# Reshaping a minibinder against an HxlR-type helix-turn-helix protein

The surface this binder covers is largely helical. It is formed by two stretches of the target, an HTH hxlR-type domain-containing protein, and by a nearby loop, and it mixes hydrophobic side chains with polar and charged ones. The binder is a helical miniprotein of 67 residues.

Target sequence: MKLWSANVGQPVGMCPVRGVLDKISDKWSMLLVMTLATGPKRFNQLRRDVPDISQKMLTQTLRDLQRDGMVSRQVFDTKPPSVEYRLTPLGESIILPFGHLIAWANEHLPTIDQARTEFDKAA

Starting binder sequence: SEKELKIFSAALAKAFKKEYDRLPDTDKEDLSVMLSLIKIFAPYAETEEDKKIYKDVAKKIKKLLAQ

Predicted starting complex, target first:
Amino acid sequence: MKLWSANVGQPVGMCPVRGVLDKISDKWSMLLVMTLATGPKRFNQLRRDVPDISQKMLTQTLRDLQRDGMVSRQVFDTKPPSVEYRLTPLGESIILPFGHLIAWANEHLPTIDQARTEFDKAA
Amino acid sequence: SEKELKIFSAALAKAFKKEYDRLPDTDKEDLSVMLSLIKIFAPYAETEEDKKIYKDVAKKIKKLLAQ
Repeated sequence: MKLWSANVGQPVGMCPVRGVLDKISDKWSMLLVMTLATGPKRFNQLRRDVPDISQKMLTQTLRDLQRDGMVSRQVFDTKPPSVEYRLTPLGESIILPFGHLIAWANEHLPTIDQARTEFDKAA
Repeated sequence: SEKELKIFSAALAKAFKKEYDRLPDTDKEDLSVMLSLIKIFAPYAETEEDKKIYKDVAKKIKKLLAQ
């Protein structure tokens, strides 16, 4: 990760941009962030909202988002105890930047589909 | 999928609501992109609250872009 840093004095393990780019390109991470943007949700509610995700993948993706500080997990002192996942302020802050990428993708879908068609004909 | 578009629509409505008071300080290129997002995702709004947010934000952005 530090290979692209121009500053050799930076601490070992600094990962400025690559980690963010990985999250933007990971379908499940951003889909869960967008799902949580409407409010806190329990694990099974997330499974219902994103039915294509496996339980194993949901568990791992939530853990990764917690590790990156984008999602927090909160246990409420209820009977029985309840657990909710929610966006942190950092997690909320990526929604509009990601929206810009979605807008680009949507605008260019016809061009991309055309290119795929031409490639597949040449195969 | 349509379900993913509805998820994105709800998420974007929340983000636009938070940005409403800051729109006058947003440059015109970013305002134009936000209007494009509204065009794409407002049709997928499922709640009356979200529909109103999209309508109000679009109206304010159009006014700002006309200045």

At the outset, the binder's first helix lies across target residues Leu31, Met34, Thr35, Thr38, Glu92, Ile95 and Leu96, and reaches Pro51 in the loop. Its second helix covers the target from Gly99 to Asn106.

All structures here are models, and every effect on binding is computed from them rather than measured. Each step makes one replacement in the binder and compares it with the baseline, the best design up to that point.

## Step 1: I40V

Predicted binding is about the same with I40V. Valine, one carbon smaller than isoleucine, still packs against target Ala103 and Asn106 from the second helix. Elsewhere, some contacts form and others lapse, with no net benefit. The extra carbon seems dispensable, and the baseline keeps Ile40.

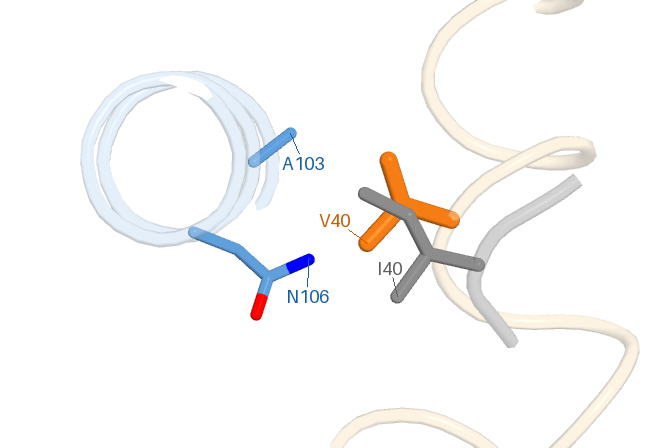
I40V beside target Ala103 and Asn106, with the old side chain gray, the new one orange and target residues blue, as in all the close-ups. Only one of the repeated predictions is pictured each time, with dashes for its possible hydrogen bonds; the text follows the consensus of the predictions, so the two can differ.

## Step 2: A11Q

The A11Q variant is predicted to bind worse. Ala11, in the first helix, rests against target Met34, whereas the glutamine version cannot be placed on the target with confidence. A long polar side chain may not fit where a methyl group sits, though no reliable structure shows this. Alanine stays.

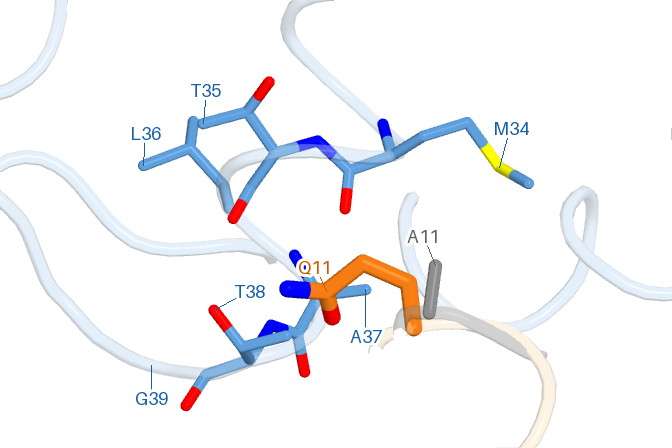
A11Q laid onto the earlier design's pose, near target Met34, Thr35, Ala37 and Thr38.

## Step 3: A11I

A11I is also inferior by the score. Isoleucine is hydrophobic and might seem a natural partner for target Met34, yet the binder's position again becomes uncertain. Since polar and nonpolar replacements both fare worse than alanine, size is the likelier problem. The baseline is unchanged.

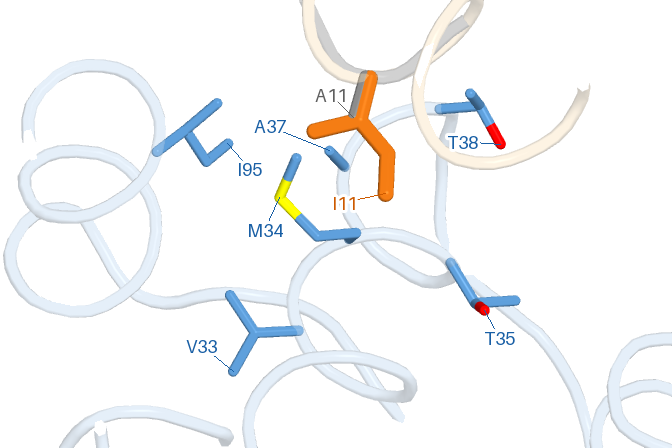
A11I superimposed on the earlier design's pose, near target Met34, Thr35, Thr38 and Ile95.

## Step 4: F8L

Replacing Phe8 with leucine leaves predicted binding essentially level. Leucine preserves this first-helix position's packing against target Met34 and Ile102 and also reaches Phe98. A sizeable aliphatic group can apparently stand in for the ring on this hydrophobic patch. With no advantage to leucine, Phe8 remains.

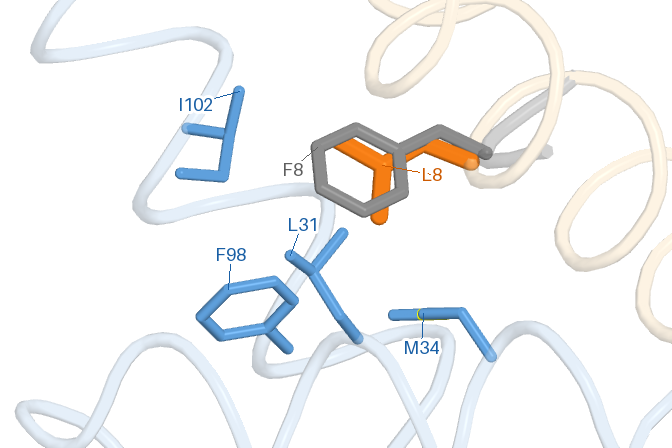
F8L among target Leu31, Met34, Phe98 and Ile102.

## Step 5: K14L

K14L makes no appreciable difference to the score. Lys14 of the first helix lies against target Thr38, and leucine does likewise, while binder Ala15 loses touch with target Ile95. The Thr38 contact probably relies on side-chain carbons more than on charge. Lysine is retained.

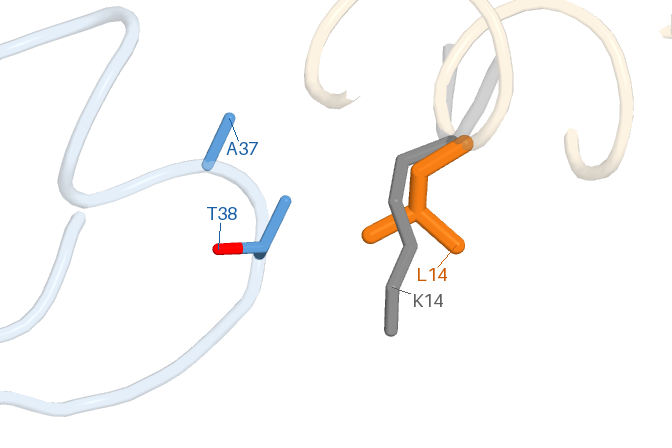
K14L next to target Ala37 and Thr38.

## Step 6: A15I

The A15I replacement is predicted to boost binding. Ala15, in the first helix, touches target Ile95 and Leu96, while isoleucine packs on Ile95 alone. Binder Phe8 gains target Phe98, but binder Ile7 leaves target Leu31, and binder Phe16 and Glu19 draw back from target Leu96.

The larger hydrophobic group may fit Ile95 more snugly, although these contact changes do not by themselves explain the gain. A15I enters the baseline.

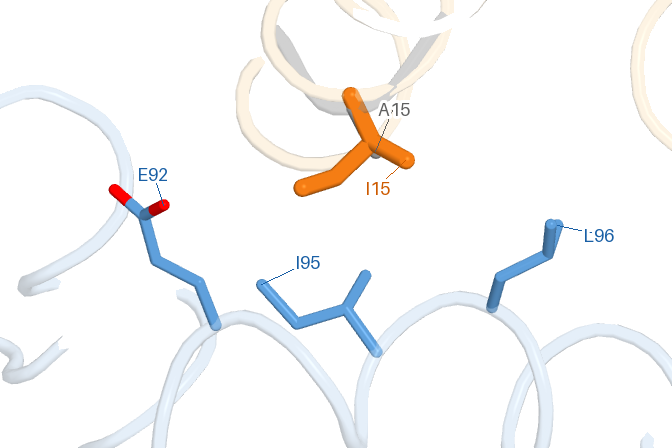
A15I facing target Glu92, Ile95 and Leu96.

## Step 7: I40H

With I40H, predicted binding is weaker. In the current baseline Ile40 packs on target Asn106, and histidine trades that partner for Ala103. Binder Ile7 also loses target Thr35, although the first helix picks up target Ala37 and Leu96. A flat, polar ring may suit this spot less well than a branched aliphatic group. Ile40 stays.

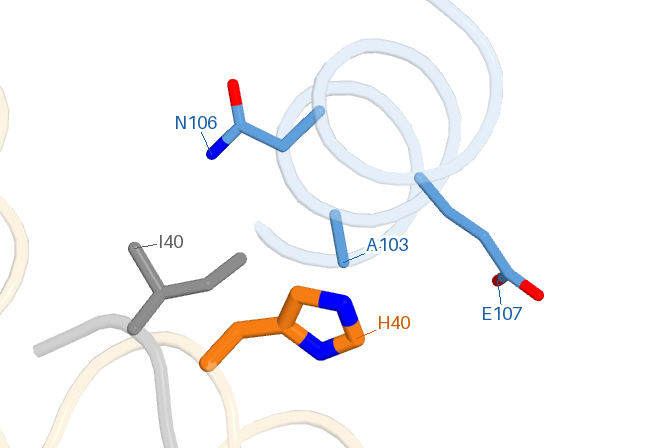
I40H near target Ala103, Asn106 and Glu107.

## Step 8: A11I with Ile15 present

On the baseline that carries Ile15, A11I is predicted to bind far worse. Alanine's contact with target Met34 again gives way to a model with no dependable binding arrangement. The change one helical turn away evidently does not make room for isoleucine, which supports the idea of a tight fit at position 11. Alanine is kept.

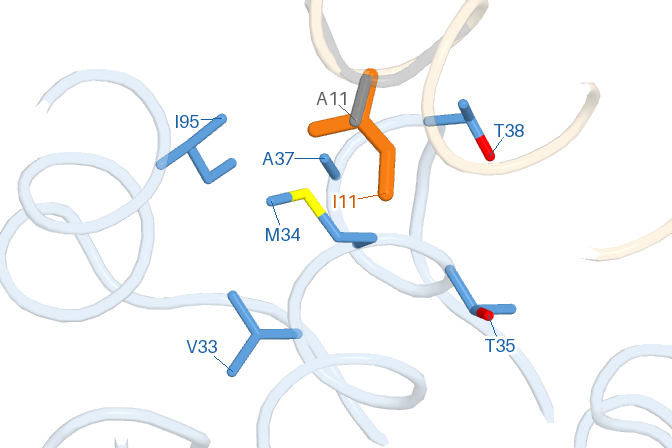
A11I overlaid on the earlier design's pose, with target Met34, Thr35, Thr38 and Ile95 nearby.

## Step 9: V33I

V33I scores about even with the baseline. Both side chains pack against target His100 from the second helix, and the only other change is that binder Phe8 slips off target Leu31. The added carbon finds no new partner, so valine appears sufficient and stays in place.

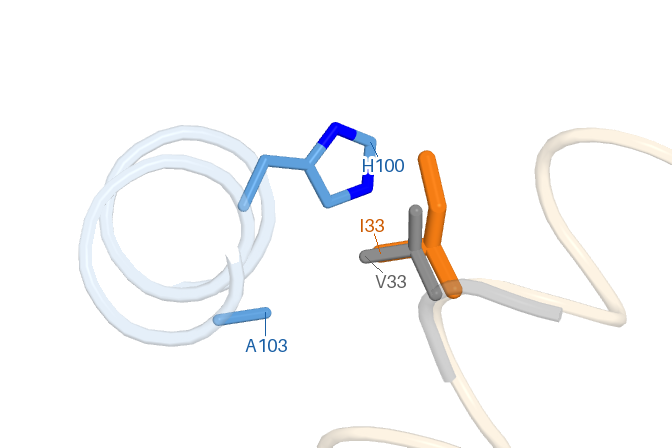
V33I beside target His100 and Ala103.

## Step 10: F8A

Predicted binding is much weaker after F8A. The baseline's Phe8 spans target Leu31, Met34, Phe98 and Ile102, and with alanine there the complex can no longer be modelled confidently. Taken with the tolerance for leucine, this suggests that the patch needs hydrophobic bulk, aromatic or otherwise. Phe8 is retained.

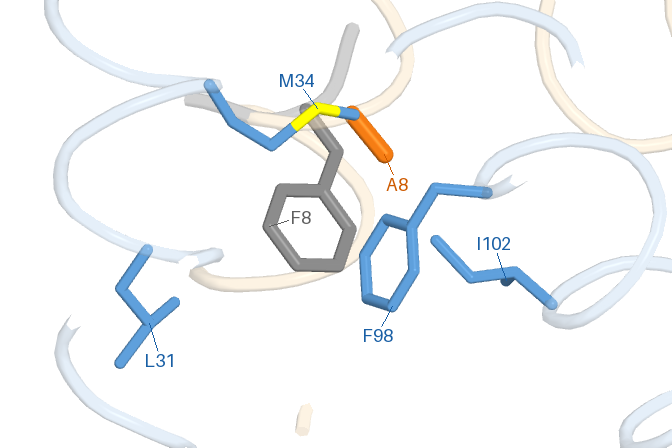
F8A with target Leu31, Met34, Phe98 and Ile102.

## Step 11: F16I

F16I is predicted to diminish binding. Phe16, in the first helix, only grazes target Leu96, yet the isoleucine variant has no trustworthy placement on the target. So faint a contact does not explain the loss. The ring may help hold the binder's own helices in position, and it stays in the baseline.

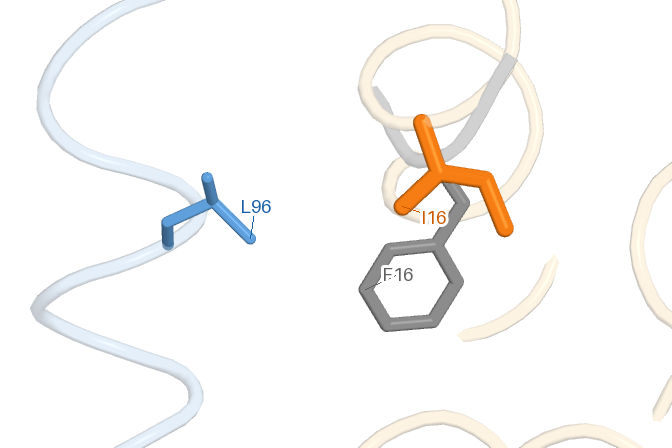
F16I near target Leu96.

## Step 12: K3R

The K3R variant is superior by the score. Near the start of the first helix, lysine and arginine both pack on Pro51 in the target's loop. Target Leu31, meanwhile, exchanges binder Phe8 for binder Ile7 as its partner.

Arginine keeps the positive charge and offers a broad, flat end group that may rest better against the proline ring. No new salt bridge appears, so the cause is uncertain. K3R joins A15I in the baseline.

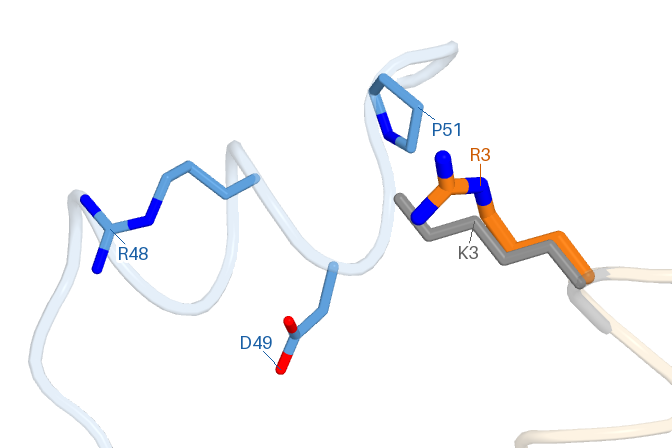
K3R close to target Arg48, Asp49 and Pro51.

## Step 13: K14R

K14R has little effect on predicted binding. Arginine packs on target Thr38 just as lysine does, and no other contact changes. Lysine, leucine and arginine all perform similarly here, which points to a permissive position at the rim of the interface. Lys14 remains.

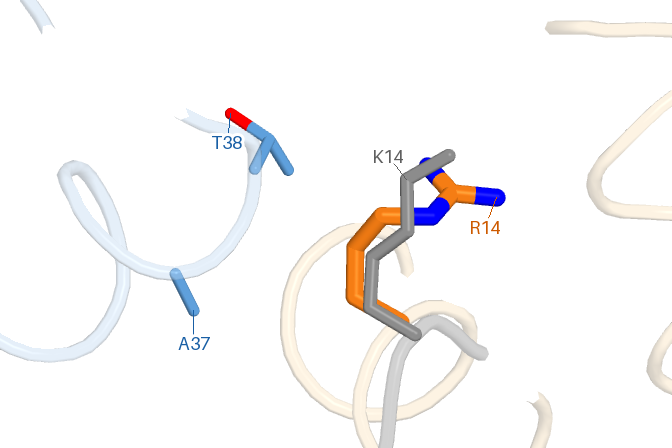
K14R alongside target Ala37 and Thr38.

## Step 14: V57A

The score hardly moves with V57A. Position 57 lies in the binder's third helix, and neither valine nor alanine makes a lasting contact with the target. Trimming it presumably leaves the binding face undisturbed. The baseline keeps valine.

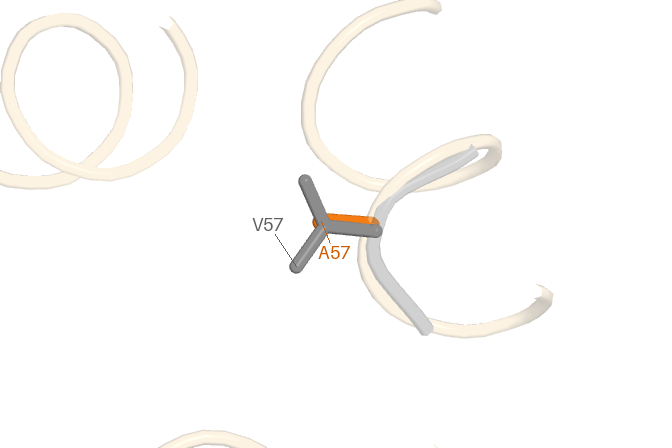
V57A, with no target residue close enough to be drawn.

## Step 15: K18A

The K18A variant is predicted to bind more weakly. Lys18, in the first helix, forms a salt bridge with target Glu92, while alanine is short, uncharged and has no consistent target partner. With no other contacts changing, the lost charge pair is the most likely cause. Lysine is kept.

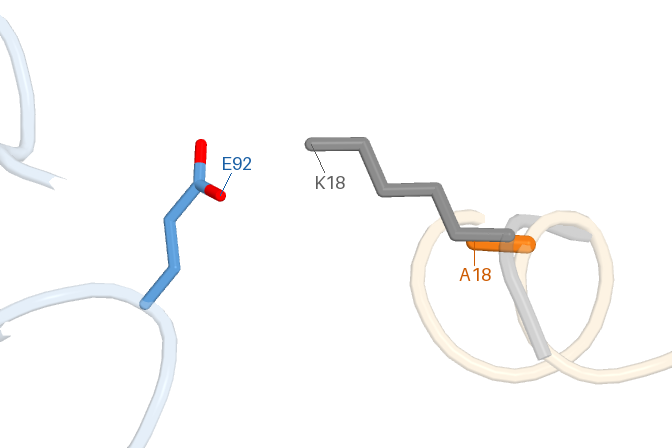
K18A opposite target Glu92.

## Step 16: I40F

I40F is inferior to the baseline by the score. Isoleucine packs on target Asn106, but phenylalanine only brushes it. Binder Asp30 loses its hydrogen bond to target His100, and binder Leu37 shifts from target Ile102 to His100. Fresh contacts from binder Ile15 and Phe16 to target Leu96 do not compensate.

Both rings tried at position 40 fare worse while valine is tolerated, so a compact, branched shape seems to fit best. Ile40 stays.

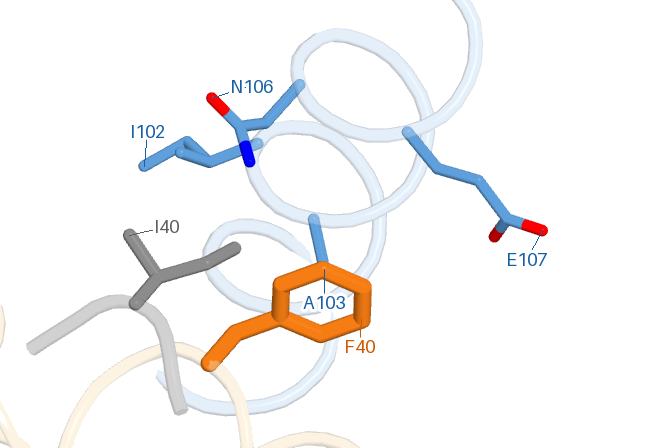
I40F near target Ile102, Ala103, Asn106 and Glu107.

## Step 17: L12Y

With L12Y, the binder is predicted to bind much more tightly. Leu12, in the first helix, makes only glancing contact with target Ile95. Tyrosine packs against target Met34, Ile95, Gly99 and Ile102, and hydrogen bonds to the backbone of Ile95 and Gly99. Binder Ile15 and Lys18 also gain packing against target Glu92.

Glycine has no side chain, so Gly99 plausibly leaves a hollow where the target's backbone is accessible. Tyrosine can fill such a space with its ring while its hydroxyl engages the backbone. L12Y is carried forward.

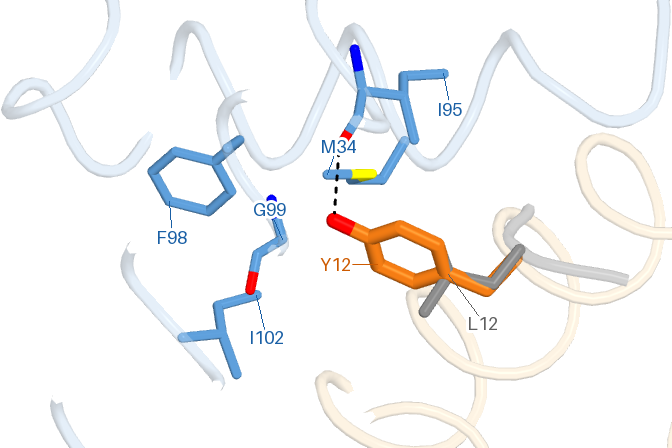
L12Y among target Met34, Ile95, Phe98, Gly99 and Ile102.

## Step 18: Y12W

Y12W is predicted to diminish binding sharply. Tryptophan still packs on target Met34, Ile95 and Gly99 and adds Leu96, which the binder's own Met34 now touches too. However, the backbone hydrogen bonds disappear, along with this position's contact to target Ile102.

Bulk alone therefore seems insufficient. Tyrosine's advantage over both leucine and tryptophan probably comes from its shape and hydroxyl together, and the baseline keeps it.

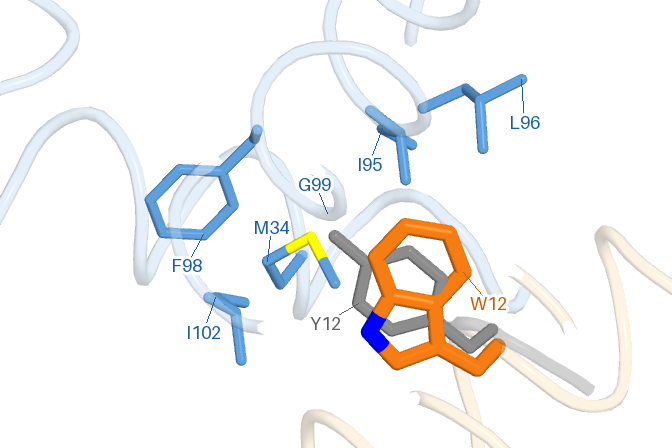
Y12W surrounded by target Met34, Ile95, Leu96, Gly99 and Ile102.

## Step 19: D30E

Predicted binding stays much the same with D30E. Asp30, in the second helix, hydrogen bonds to target His100. Glutamate preserves that bond and adds some packing against the same histidine, to no clear benefit. Either acid appears able to reach it, and aspartate remains.

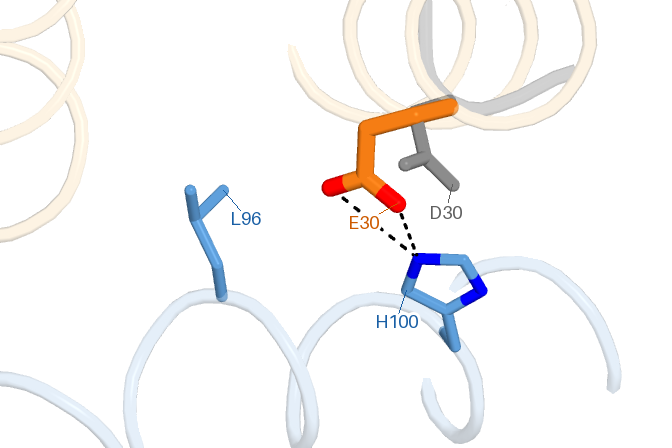
D30E near target Leu96 and His100.

## The resulting design

The best design carries K3R, L12Y and A15I. Its predicted binding is far stronger than that of the starting binder, and its interface is modelled with confidence.

Final binder sequence: SERELKIFSAAYAKIFKKEYDRLPDTDKEDLSVMLSLIKIFAPYAETEEDKKIYKDVAKKIKKLLAQ

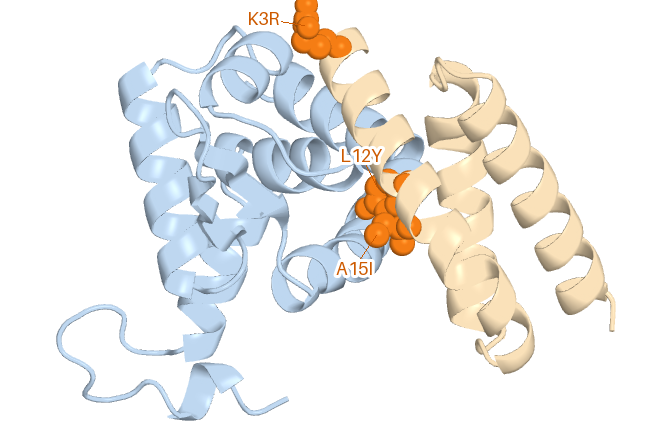
The whole final complex, with the target pale blue, the binder pale orange and the side chains that differ from the start shown as orange spheres.

## What this target wants from a binder

The predictions favor a first helix anchored in the hydrophobic surface around target Met34, Ile95, Phe98, Gly99 and Ile102. Binder position 12 does best with tyrosine, which combines packing with backbone hydrogen bonds. Position 8 needs a substantial hydrophobic residue, phenylalanine or leucine, and position 11 favors the small alanine. Isoleucine is preferred to alanine at 15, against target Ile95, and binder Ile7 extends the packing to target Leu31 and Thr35.

Toward the edges, the models favor arginine at binder position 3 against target Pro51 and lysine at 18 to pair with target Glu92. Binder Glu4 forms another salt bridge, with target Lys27, though it is untested here.

On the second helix, either acid at 30 and valine or isoleucine at 33 suit target His100, while isoleucine or valine at 40 suits target Asn106. Binder Leu37 and Phe41, also untested, cover target Ile102. Positions 14 and 57 tolerate the replacements tried.

The predictions argue against enlarging Ala11, shrinking Phe8 to alanine, putting tryptophan at 12 or a ring at 40, and removing the Lys18 salt bridge. They also favor keeping Phe16, even though it has little direct contact with the target.